An aspartate sits on a strand at this binding site, its negative charge close to a tyrosine and an isoleucine. The target is a dinitrogenase iron-molybdenum cofactor biosynthesis domain-containing protein from Aeromonas, possibly a single domain of it, and the binder is an antibody Fv.

Target sequence: MLIAIPVENDRFIPHVARAPIFWLQDASGKRLGYLDAPAGGCKGPLPGSLRQQGVTHLVVRRIGEQMLARMQAAGIDVVYAERGWQPGQPLPSASLTRSDSTRQPAAIVRIRGRS

Starting design: VH: EVQLVESGGGLIQPGGSLRLSCVVSGFTISDYGMSWIRQAPGKGLEWVSVIFRRGGTYYADSVKGRFTISRDSSQNTLYLQMNSLRAEDTAVYYCARVNNYLDAWGQGTLVTVSS VL: DIQMTQSPSPLSASVGDRVTITCQASQDINKLLNWYQQKPGKAPKLLIHDASKLAAGVPSRFSGSGSGTDFTFTISSLQPEDIATYYCQQHVTIRLTFGGGTKVEIK

Predicted complex (target, then binder):
């Protein structure tokens, strides 16, 4: 399991498409490196780049519908961080949910098959 | 063929400023991260700075606030602006391409900071 | 920052000798450790990435092993052209750190 977290100056940021760097870790919070984010906009090569690195999970606060679909198509499960969660901590619990008009239920993780 | 050529080194007094250039060929500079590494005479290698593909910049604590990394994609050139130079900044400065590793290096340019 | 401690330095050996250099990280870096060779007056060259993977074109007499905090770099049979300083380097963090270097000399 290789988990990517969008960061700037090692701080978790909510905007996946704007992150200059992805922090990489395992489920326990052990740091496993970083990924230089590829150039490009919302249709850019980020999901493919994450998959090529072996990323299985992406932690977000929120994500747009198009980017979510592209992550799922790349076989990357999206995990929603609870408030206060930071890189270096264990993977956010799937059971935590916050009421928010723009937020997904916490820790919904799906892997789509690929041919 | 990948080539990196540094220039702009020289003798400067403490407190002075100097700009290093690194002209690259055989690749497009914005497709990779780019880094500066330095080596004081008779000493080991020290990482100085990196600029990532989305333009995120990072610095060693010893140079933060004094040095600025930048690039010009139209000229395929990496820069290091060095301000408030100190004697301990005396080194050969290498530029290197970041492709998960420092996989291509220039031959370096010498900066000497001496009163 | 992650500190990298390299030993021995310097090292003298004869042609044909097996040479071993060690590198210790101040914290667990998994296998994210590289080895570079720097010949006198030249830029460093990547030899080994991720503890044990040979870079393209690197002779098979060079090898690396280890994980966690303790790493070993080996030259199985020292050649005259292997006179150089060897550096380990971690890449777990953006703030890269190098070992102090091991200068290898021929007796």
């Amino acid at each position: 399991m290789l988990i990517a977290i969008p960061v700037e100056n090692d701080r978790f940021i909510p905007h996946v498409a704007r992150a200059p760097i992805f922090w990489l870790q395992d489920a326990s919070g052990k740091r496993l490196g970083y990924l230089d984010a590829p150039a490009g906009g919302c249709k850019g090569p980020l999901p493919g780049s994450l998959r090529q690195q072996g990323v299985t999970h992406l932690v977000v606060r929120r994500i747009g519908e198009q980017m979510l679909a592209r992550m799922q198509a790349a076989g990357i499960d999206v995990v929603y961080a609870e408030r206060g969660w930071q890189p270096g901590q264990p993977l956010p619990s799937a059971s935590l949910t916050r009421s928010d008009s723009t937020r997904q239920p916490a820790a919904i993780v799906r892997i789509r098959g690929r041919s | 063929e990948v080539q990196l050529v540094e220039s702009g080194g020289g003798l400067i007094q403490p407190g002075g400023s100097l700009r290093l250039s690194c002209v690259v060929s055989g690749f497009t500079i914005s497709d990779y991260g780019m880094s500066w590494i330095r080596q004081a005479p008779g000493k080991g290698l020290e990482w100085v700075s990196v600029i990532f593909r989305r333009g995120g910049t990072y610095y060693a604590d010893s140079v933060k606030g004094r040095f600025t990394i930048s690039r010009d994609s139209s000229q395929n050139t990496l820069y290091l602006q060095m301000n408030s130079l100190r004697a301990e900044d005396t080194a050969v400065y290498y530029c290197a391409r970041v492709n998960n590793y420092l996989d291509a290096w220039g031959q370096g340019t010498l900066v000497t900071v001496s009163s | 920052d992650i500190q990298m401690t390299q030993s021995p330095s310097p090292l003298s050996a004869s042609v044909g000798d097996r040479v071993t250099i060690t590198c210790q990280a101040s914290q667990d870096i998994n296998k994210l450790l590289n080895w570079y060779q720097q010949k006198p007056g030249k830029a460093p060259k990547l030899l080994i990435h991720d503890a044990s993977k040979l870079a393209a074109g690197v002779p098979s007499r060079f090898s690396g092993s280890g994980s966690g905090t303790d790493f070993t770099f080996t030259i199985s049979s020292l050649q005259p052209e292997d006179i150089a300083t060897y550096y380990c380097q971690q890449h777990v963090t953006i703030r890269l750190t190098f070992g102090g270097g091991t200068k290898v000399e021929i007796k």

Numbering runs sequentially along each chain. Antibody residues are marked VH or VL, and unmarked residues are the target's. Each design is compared with the incumbent, the best design so far. All structures and binding effects are computed estimates, untested by experiment.

## VH R54H / VL T93I

VH Arg54, in CDR-H2, hydrogen-bonds to the backbone of Ala17, Ala19 and Pro38 and rests against Pro20 and Ala37. VL Thr93, in CDR-L3, only grazes Arg31 and Tyr34. Is VH R54H/VL T93I predicted to enhance affinity, reduce it or leave it alone?

It is predicted to reduce it sharply, and no reliable pose emerges. Histidine is probably too short to reach the same backbone oxygens, although the pairing prevents blaming either substitution alone.

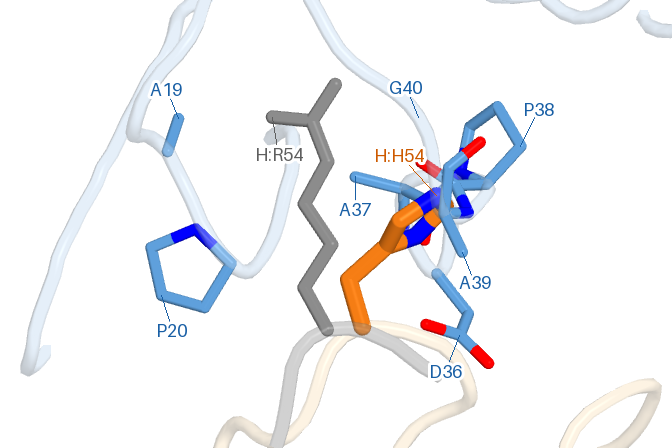
VH R54H is overlaid on the earlier pose near Ala19, Pro20 and Pro38, with the old side chain gray, the new one orange and target residues blue. The close-ups each come from a single predicted structure, whose polar contacts are dashed; the text goes by what most predictions agree on, which may be fewer bonds.

## VH R53L

VH Arg53, also in CDR-H2, forms a salt bridge with Asp36, exchanges hydrogen bonds with it involving both backbones, and lies against Asp36 and Pro38. Does R53L do anything to binding?

Yes, it greatly weakens predicted binding, leaving the placement of the antibody uncertain. Leucine offers a hydrophobic surface but no positive charge, which likely leaves the Asp36 carboxylate without its partner.

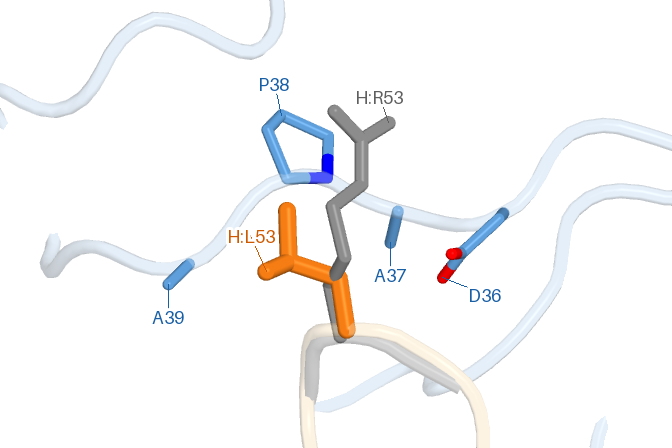
VH R53L is superimposed on the earlier pose beside Asp36 and Pro38.

## VH F52K

The ring of VH Phe52, in CDR-H2, sits against Ile21, Tyr34 and Asp36. Would F52K make a better or a worse binder?

A far worse one, by prediction, with no dependable binding geometry. Lysine might seem a match for Asp36, but this spot probably needs a broad nonpolar face against Ile21 and Tyr34, where burying a charge is costly.

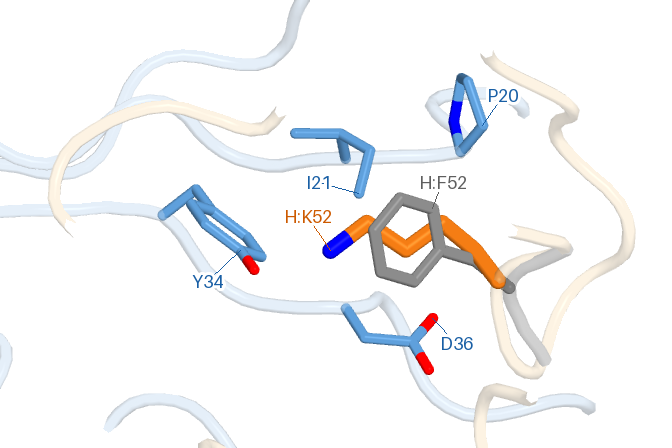
VH F52K is laid onto the earlier pose among Ile21, Tyr34 and Asp36.

## VH R53G / VL I94V

VH Arg53 pairs with Asp36, while VL Ile94, in CDR-L3, leans on Ile21 and Tyr34. How would you class VH R53G/VL I94V: affinity-enhancing, reducing or neutral?

Strongly reducing, in the prediction, and the complex cannot be modelled with confidence. Glycine removes the salt bridge and loosens the loop, whereas valine trims just one carbon. The earlier R53L result points to the arginine, but the valine's share is unknown.

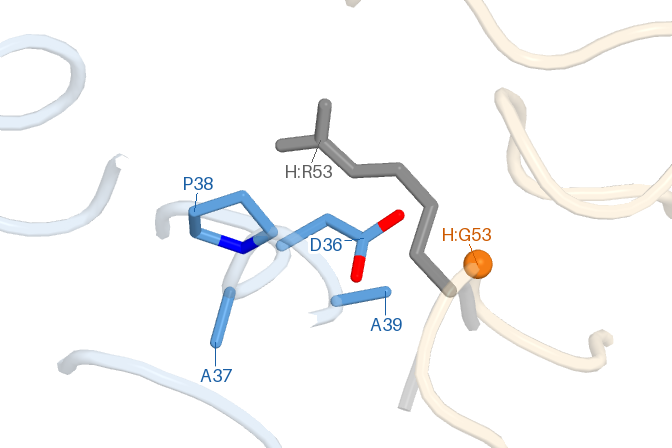
VH R53G is overlaid on the earlier pose next to Asp36, Ala37 and Pro38.

## VH R53A

VH Arg53 holds Asp36 through both its side chain and its backbone. Does R53A, which keeps an ordinary backbone and a methyl group, affect binding?

Yes, predicted binding falls steeply, and no trustworthy pose remains. Alanine can still make backbone hydrogen bonds in principle, so these seem insufficient without arginine's charge and reach.

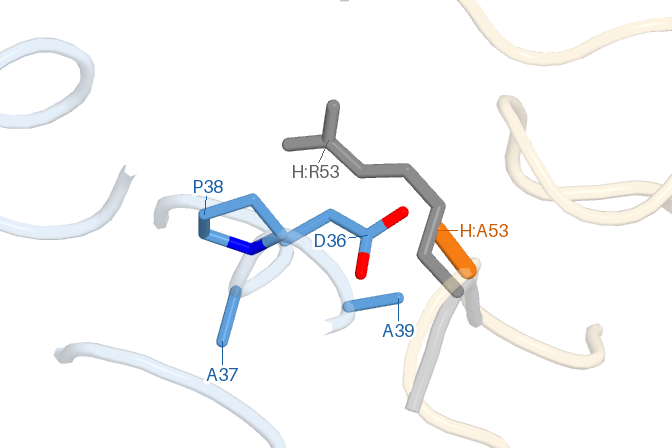
VH R53A is shown on the earlier pose with Asp36 and Pro38.

## VH G33N

VH Gly33, in CDR-H1, makes only glancing contact with Asp36. Is the antibody better or worse with G33N?

It is predicted to be much worse, and its position on the target is unresolved. So faint a contact does not explain the loss. Asparagine may crowd Asp36, or the loop may need a shape that glycine allows.

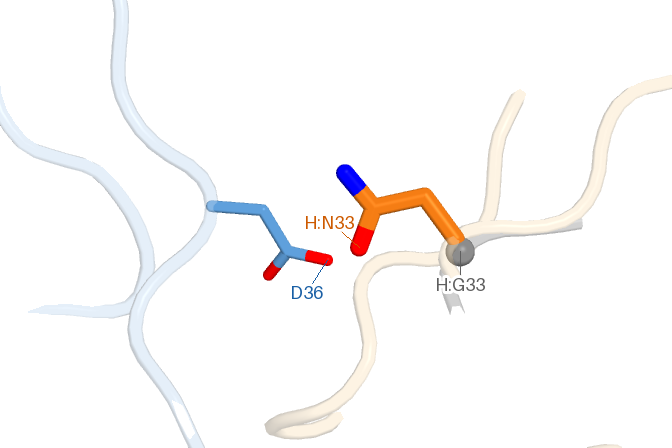
VH G33N is superimposed on the earlier pose near Asp36.

## VH F52V

VH Phe52 spans Ile21, Tyr34 and Asp36. Does F52V, which keeps the position nonpolar, raise affinity, lower it or make no difference?

It lowers predicted affinity by a wide margin, with no convincing pose. Valine is probably too small to cover the patch. Taken with F52K, this suggests that the ring's size and shape matter along with its hydrophobicity.

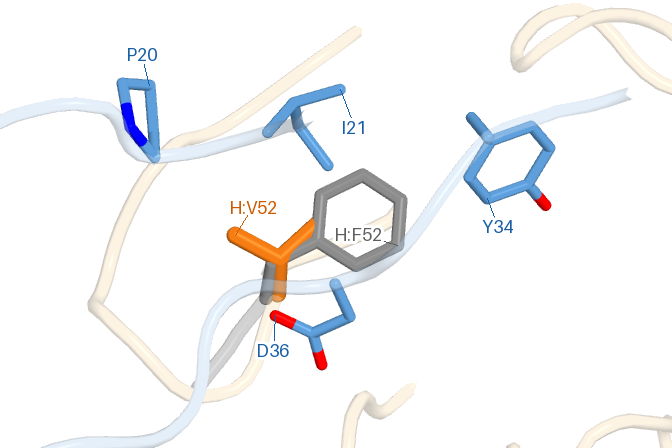
VH F52V is laid onto the earlier pose by Ile21, Tyr34 and Asp36.

## VH R54S

VH Arg54 reaches the backbone of Ala17, Ala19 and Pro38. Does R54S change binding at all?

Yes, it is predicted to weaken binding severely, and the docking becomes unreliable. This time the position is tested alone. Serine can donate a hydrogen bond, but it presumably cannot bridge separate stretches of backbone as the long arginine does with its guanidinium group.

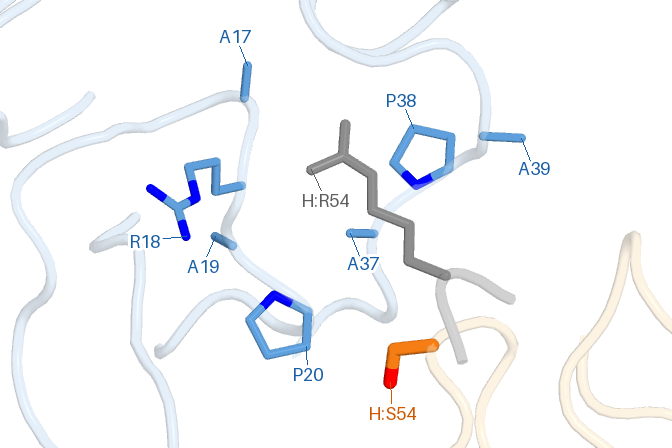
VH R54S is shown with Ala17, Ala19, Pro20 and Pro38.

## VH G56W

VH Gly56, in CDR-H2, just brushes Pro20. Would you expect a better or a worse binder from G56W?

A worse one, according to the prediction. Tryptophan settles against Glu8 and Pro20, and VL Asn30 gains contact with Lys30, but VH Arg54 loses its packing against Pro20. The bulky ring may disturb a neighbour whose fit matters more than the added surface.

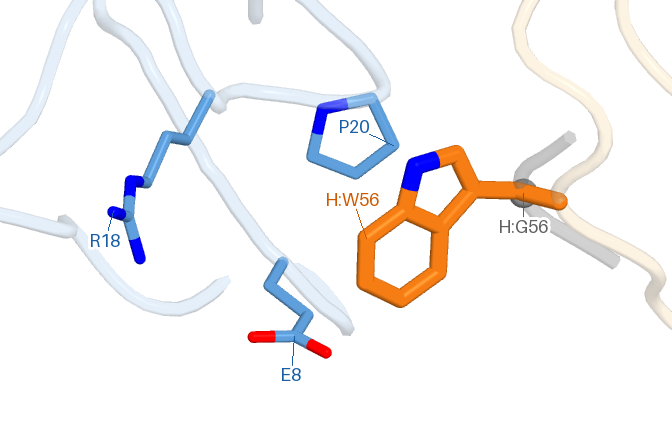
VH G56W is shown with Glu8, Arg18 and Pro20.

## VH R53I/R54L

VH Arg53 engages Asp36, and VH Arg54 binds the target backbone around Ala19 and Pro38. Is R53I/R54L affinity-enhancing, reducing or neutral?

Heavily reducing, as computed, with no credible arrangement of the complex. Neither new side chain carries a charge or donates hydrogen bonds. Their effects cannot be separated, but the result agrees with the single substitutions at both positions.

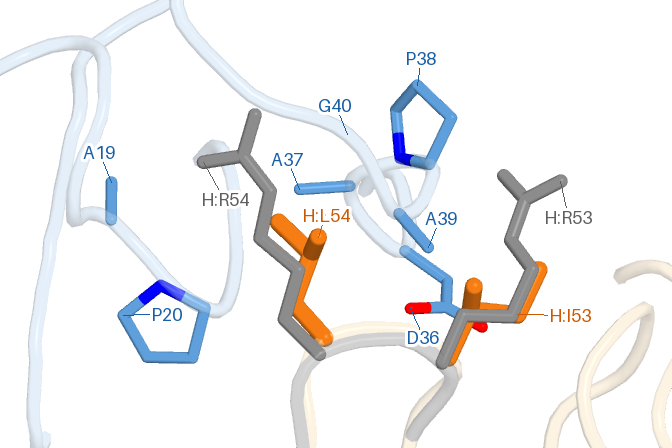
VH R53I/R54L is overlaid on the earlier pose near Ala19, Pro20, Asp36 and Pro38.

## VH F52W

VH Phe52 covers Ile21, Tyr34 and Asp36. Does the larger ring of F52W have any effect on binding?

Yes, it weakens predicted binding, though less drastically than lysine or valine. Tryptophan touches the same residues, but VH Tyr58 loses contact with Ile21. An aromatic face seems to preserve the pose, with phenylalanine the better fit for the space.

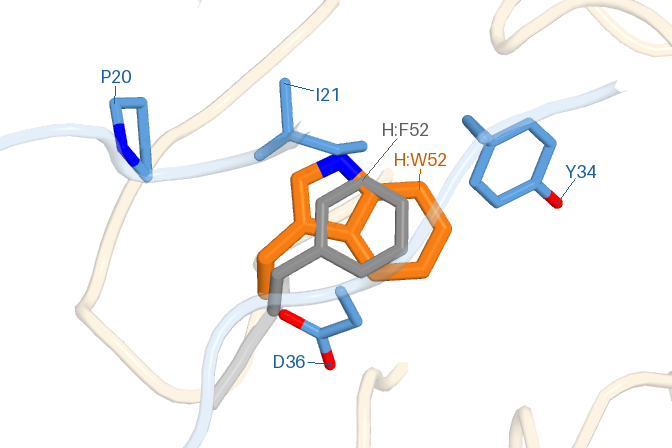
VH F52W is shown against Ile21, Tyr34 and Asp36.

## VH V98N

VH Val98, in CDR-H3, has no consistent contact with the target. Does V98N yield a better or a worse binder?

A better one, by prediction, and it becomes the incumbent. Asparagine itself only skims Tyr34. Elsewhere, the VH Gly33 backbone gains a hydrogen bond to Asp36, and VH Arg54 adds one to the Val16 backbone and packs against Pro38, while VH Tyr58 loses contact with Ile21. The benefit is probably indirect, through better seating of CDR-H1 and CDR-H2.

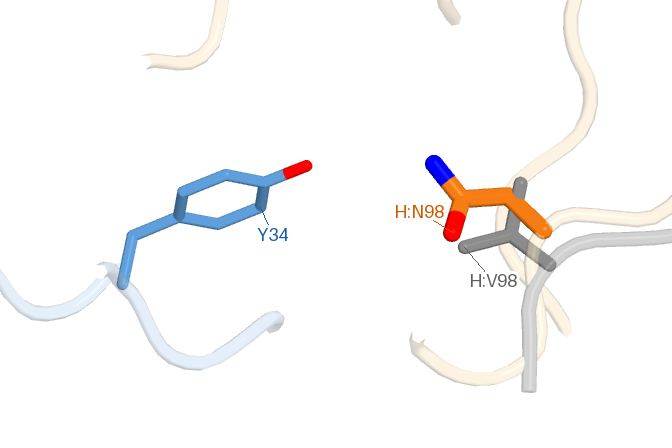
VH V98N is shown near Tyr34.

## VL H91R

VL His91, in CDR-L3, lightly touches Gly33 and Tyr34. Added to VH V98N, does H91R enhance affinity, reduce it or leave it unchanged?

It reduces predicted affinity, so the incumbent stays. Arginine makes the same faint contacts, which leaves the loss unexplained. One possibility is that its charge sits poorly here without an acidic partner.

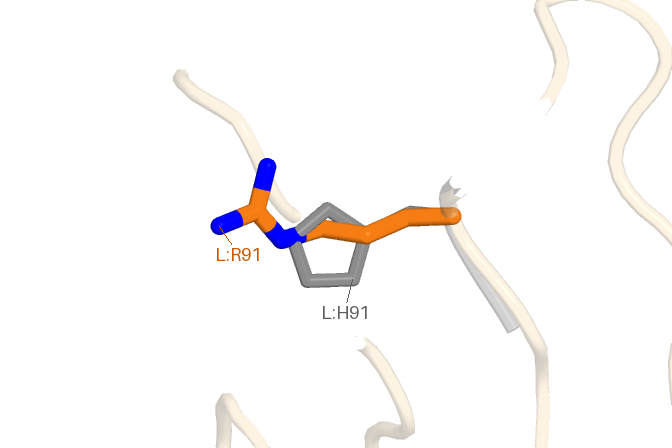
VL H91R is shown with no target residue close enough to draw.

## VL V92L/L96F

In CDR-L3, VL Val92 rests against Arg31 and hydrogen-bonds to it through its own backbone, while VL Leu96 scarcely meets Tyr34. Does V92L/L96F do anything to binding?

Yes, it strengthens predicted binding, and both substitutions join VH V98N in the incumbent. VL Leu92 lacks the hydrogen bond but lies against both Arg31 and Leu32; VL Phe96 finds no steady contact. VL Asn30 and VL Leu32 lose their packing on the target's Leu32, as does VH Tyr58 on Asn9. The longer leucine may cover this nonpolar patch better, but neither substitution can be credited alone.

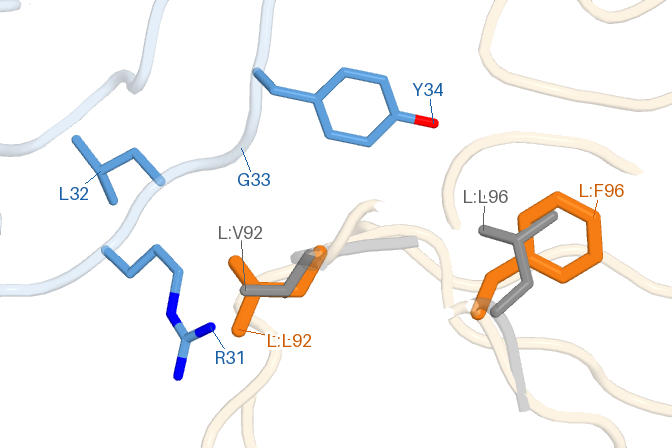
VL V92L/L96F is shown with Arg31, Leu32, Gly33 and Tyr34.

## VL I94P

VL Ile94 lies against Ile21 and Tyr34. Is the binder better or worse for I94P?

Better, in the prediction, and the proline is carried into the incumbent. It keeps both contacts, while VL Phe96 now packs against Tyr34 and VH Tyr58 regains Asn9. Proline probably steadies CDR-L3 in a suitable shape while still presenting a nonpolar surface.

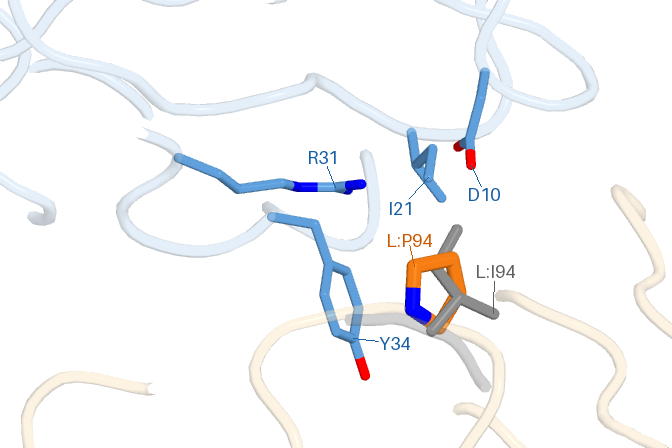
VL I94P is shown with Ile21, Arg31 and Tyr34.

## VL N30K

In the incumbent, VL Asn30 of CDR-L1 barely reaches the target's Leu32. Where does N30K fall: affinity-enhancing, reducing or neutral?

It is predicted to be about neutral and is not kept. Lysine packs against that leucine, VH Arg53 gains Ala37, and VH Arg54 picks up contact with Pro38 while losing its packing on Ala17. Any benefit may be offset by adding positive charge near the target's Lys30 and Arg31.

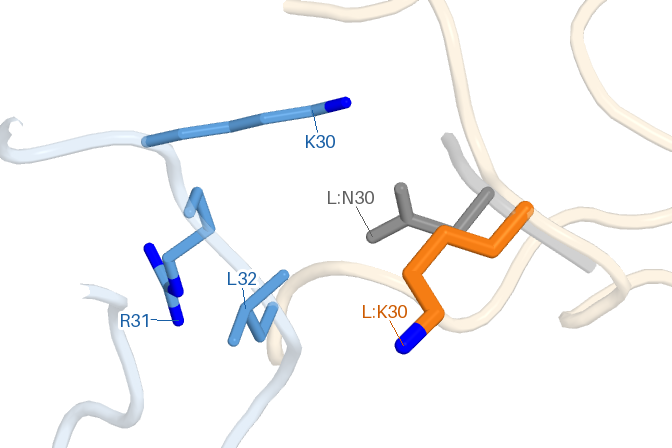
VL N30K is shown beside the target's Lys30, Arg31 and Leu32.

## VH N100S

VH Asn100, in CDR-H3, makes no lasting contact with the target. Does N100S alter binding?

Not really: predicted binding is comparable, and the incumbent stands. Serine also stays clear of the target, so swapping these small polar residues probably changes little at the interface.

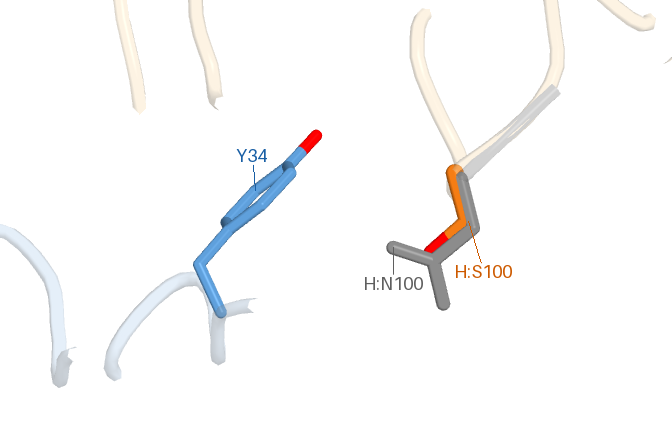
VH N100S is shown with Tyr34.

## What the target asks for

The best design overall carries VH V98N and VL V92L/I94P/L96F. It is predicted to bind far better than the starting design, with a confidently modelled interface.

Final design: VH: EVQLVESGGGLIQPGGSLRLSCVVSGFTISDYGMSWIRQAPGKGLEWVSVIFRRGGTYYADSVKGRFTISRDSSQNTLYLQMNSLRAEDTAVYYCARNNNYLDAWGQGTLVTVSS VL: DIQMTQSPSPLSASVGDRVTITCQASQDINKLLNWYQQKPGKAPKLLIHDASKLAAGVPSRFSGSGSGTDFTFTISSLQPEDIATYYCQQHLTPRFTFGGGTKVEIK

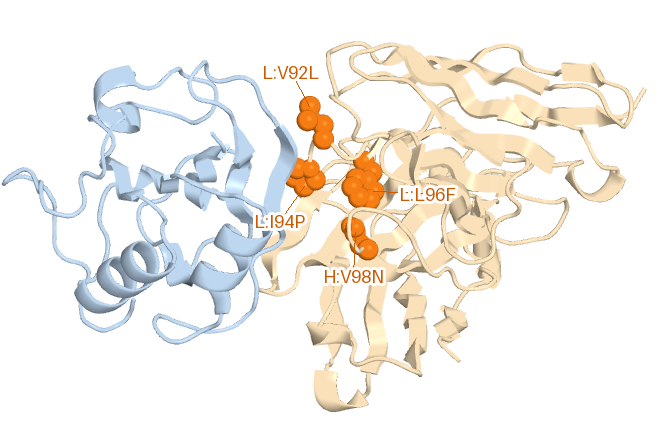
The final complex has the target in pale blue, the binder in pale orange and the side chains that differ from the start as orange spheres.

The predictions favor keeping the core of CDR-H2 intact: phenylalanine at VH 52 over Ile21 and Tyr34, arginine at VH 53 paired with Asp36, and arginine at VH 54 bonding to the backbone of Val16, Ala17, Ala19 and Pro38. In the final model, VH Tyr58 also rests on Asn9 and Ile21, and VL Asp28 keeps a salt bridge to Lys30, though neither is varied here.

Around that core, they favor asparagine at VH 98 and a largely nonpolar CDR-L3. Proline at VL 94 meets Ile21 and Tyr34, while leucine at VL 92 and phenylalanine at VL 96, supported only as a pair, cover Arg31, Leu32 and Tyr34. VL 30 and VH 100 tolerate the substitutions tried.

They argue against shortening or neutralising either CDR-H2 arginine, replacing VH Phe52 with a smaller, larger or charged residue, adding bulk at VH Gly33 or VH Gly56, and placing arginine at VL 91.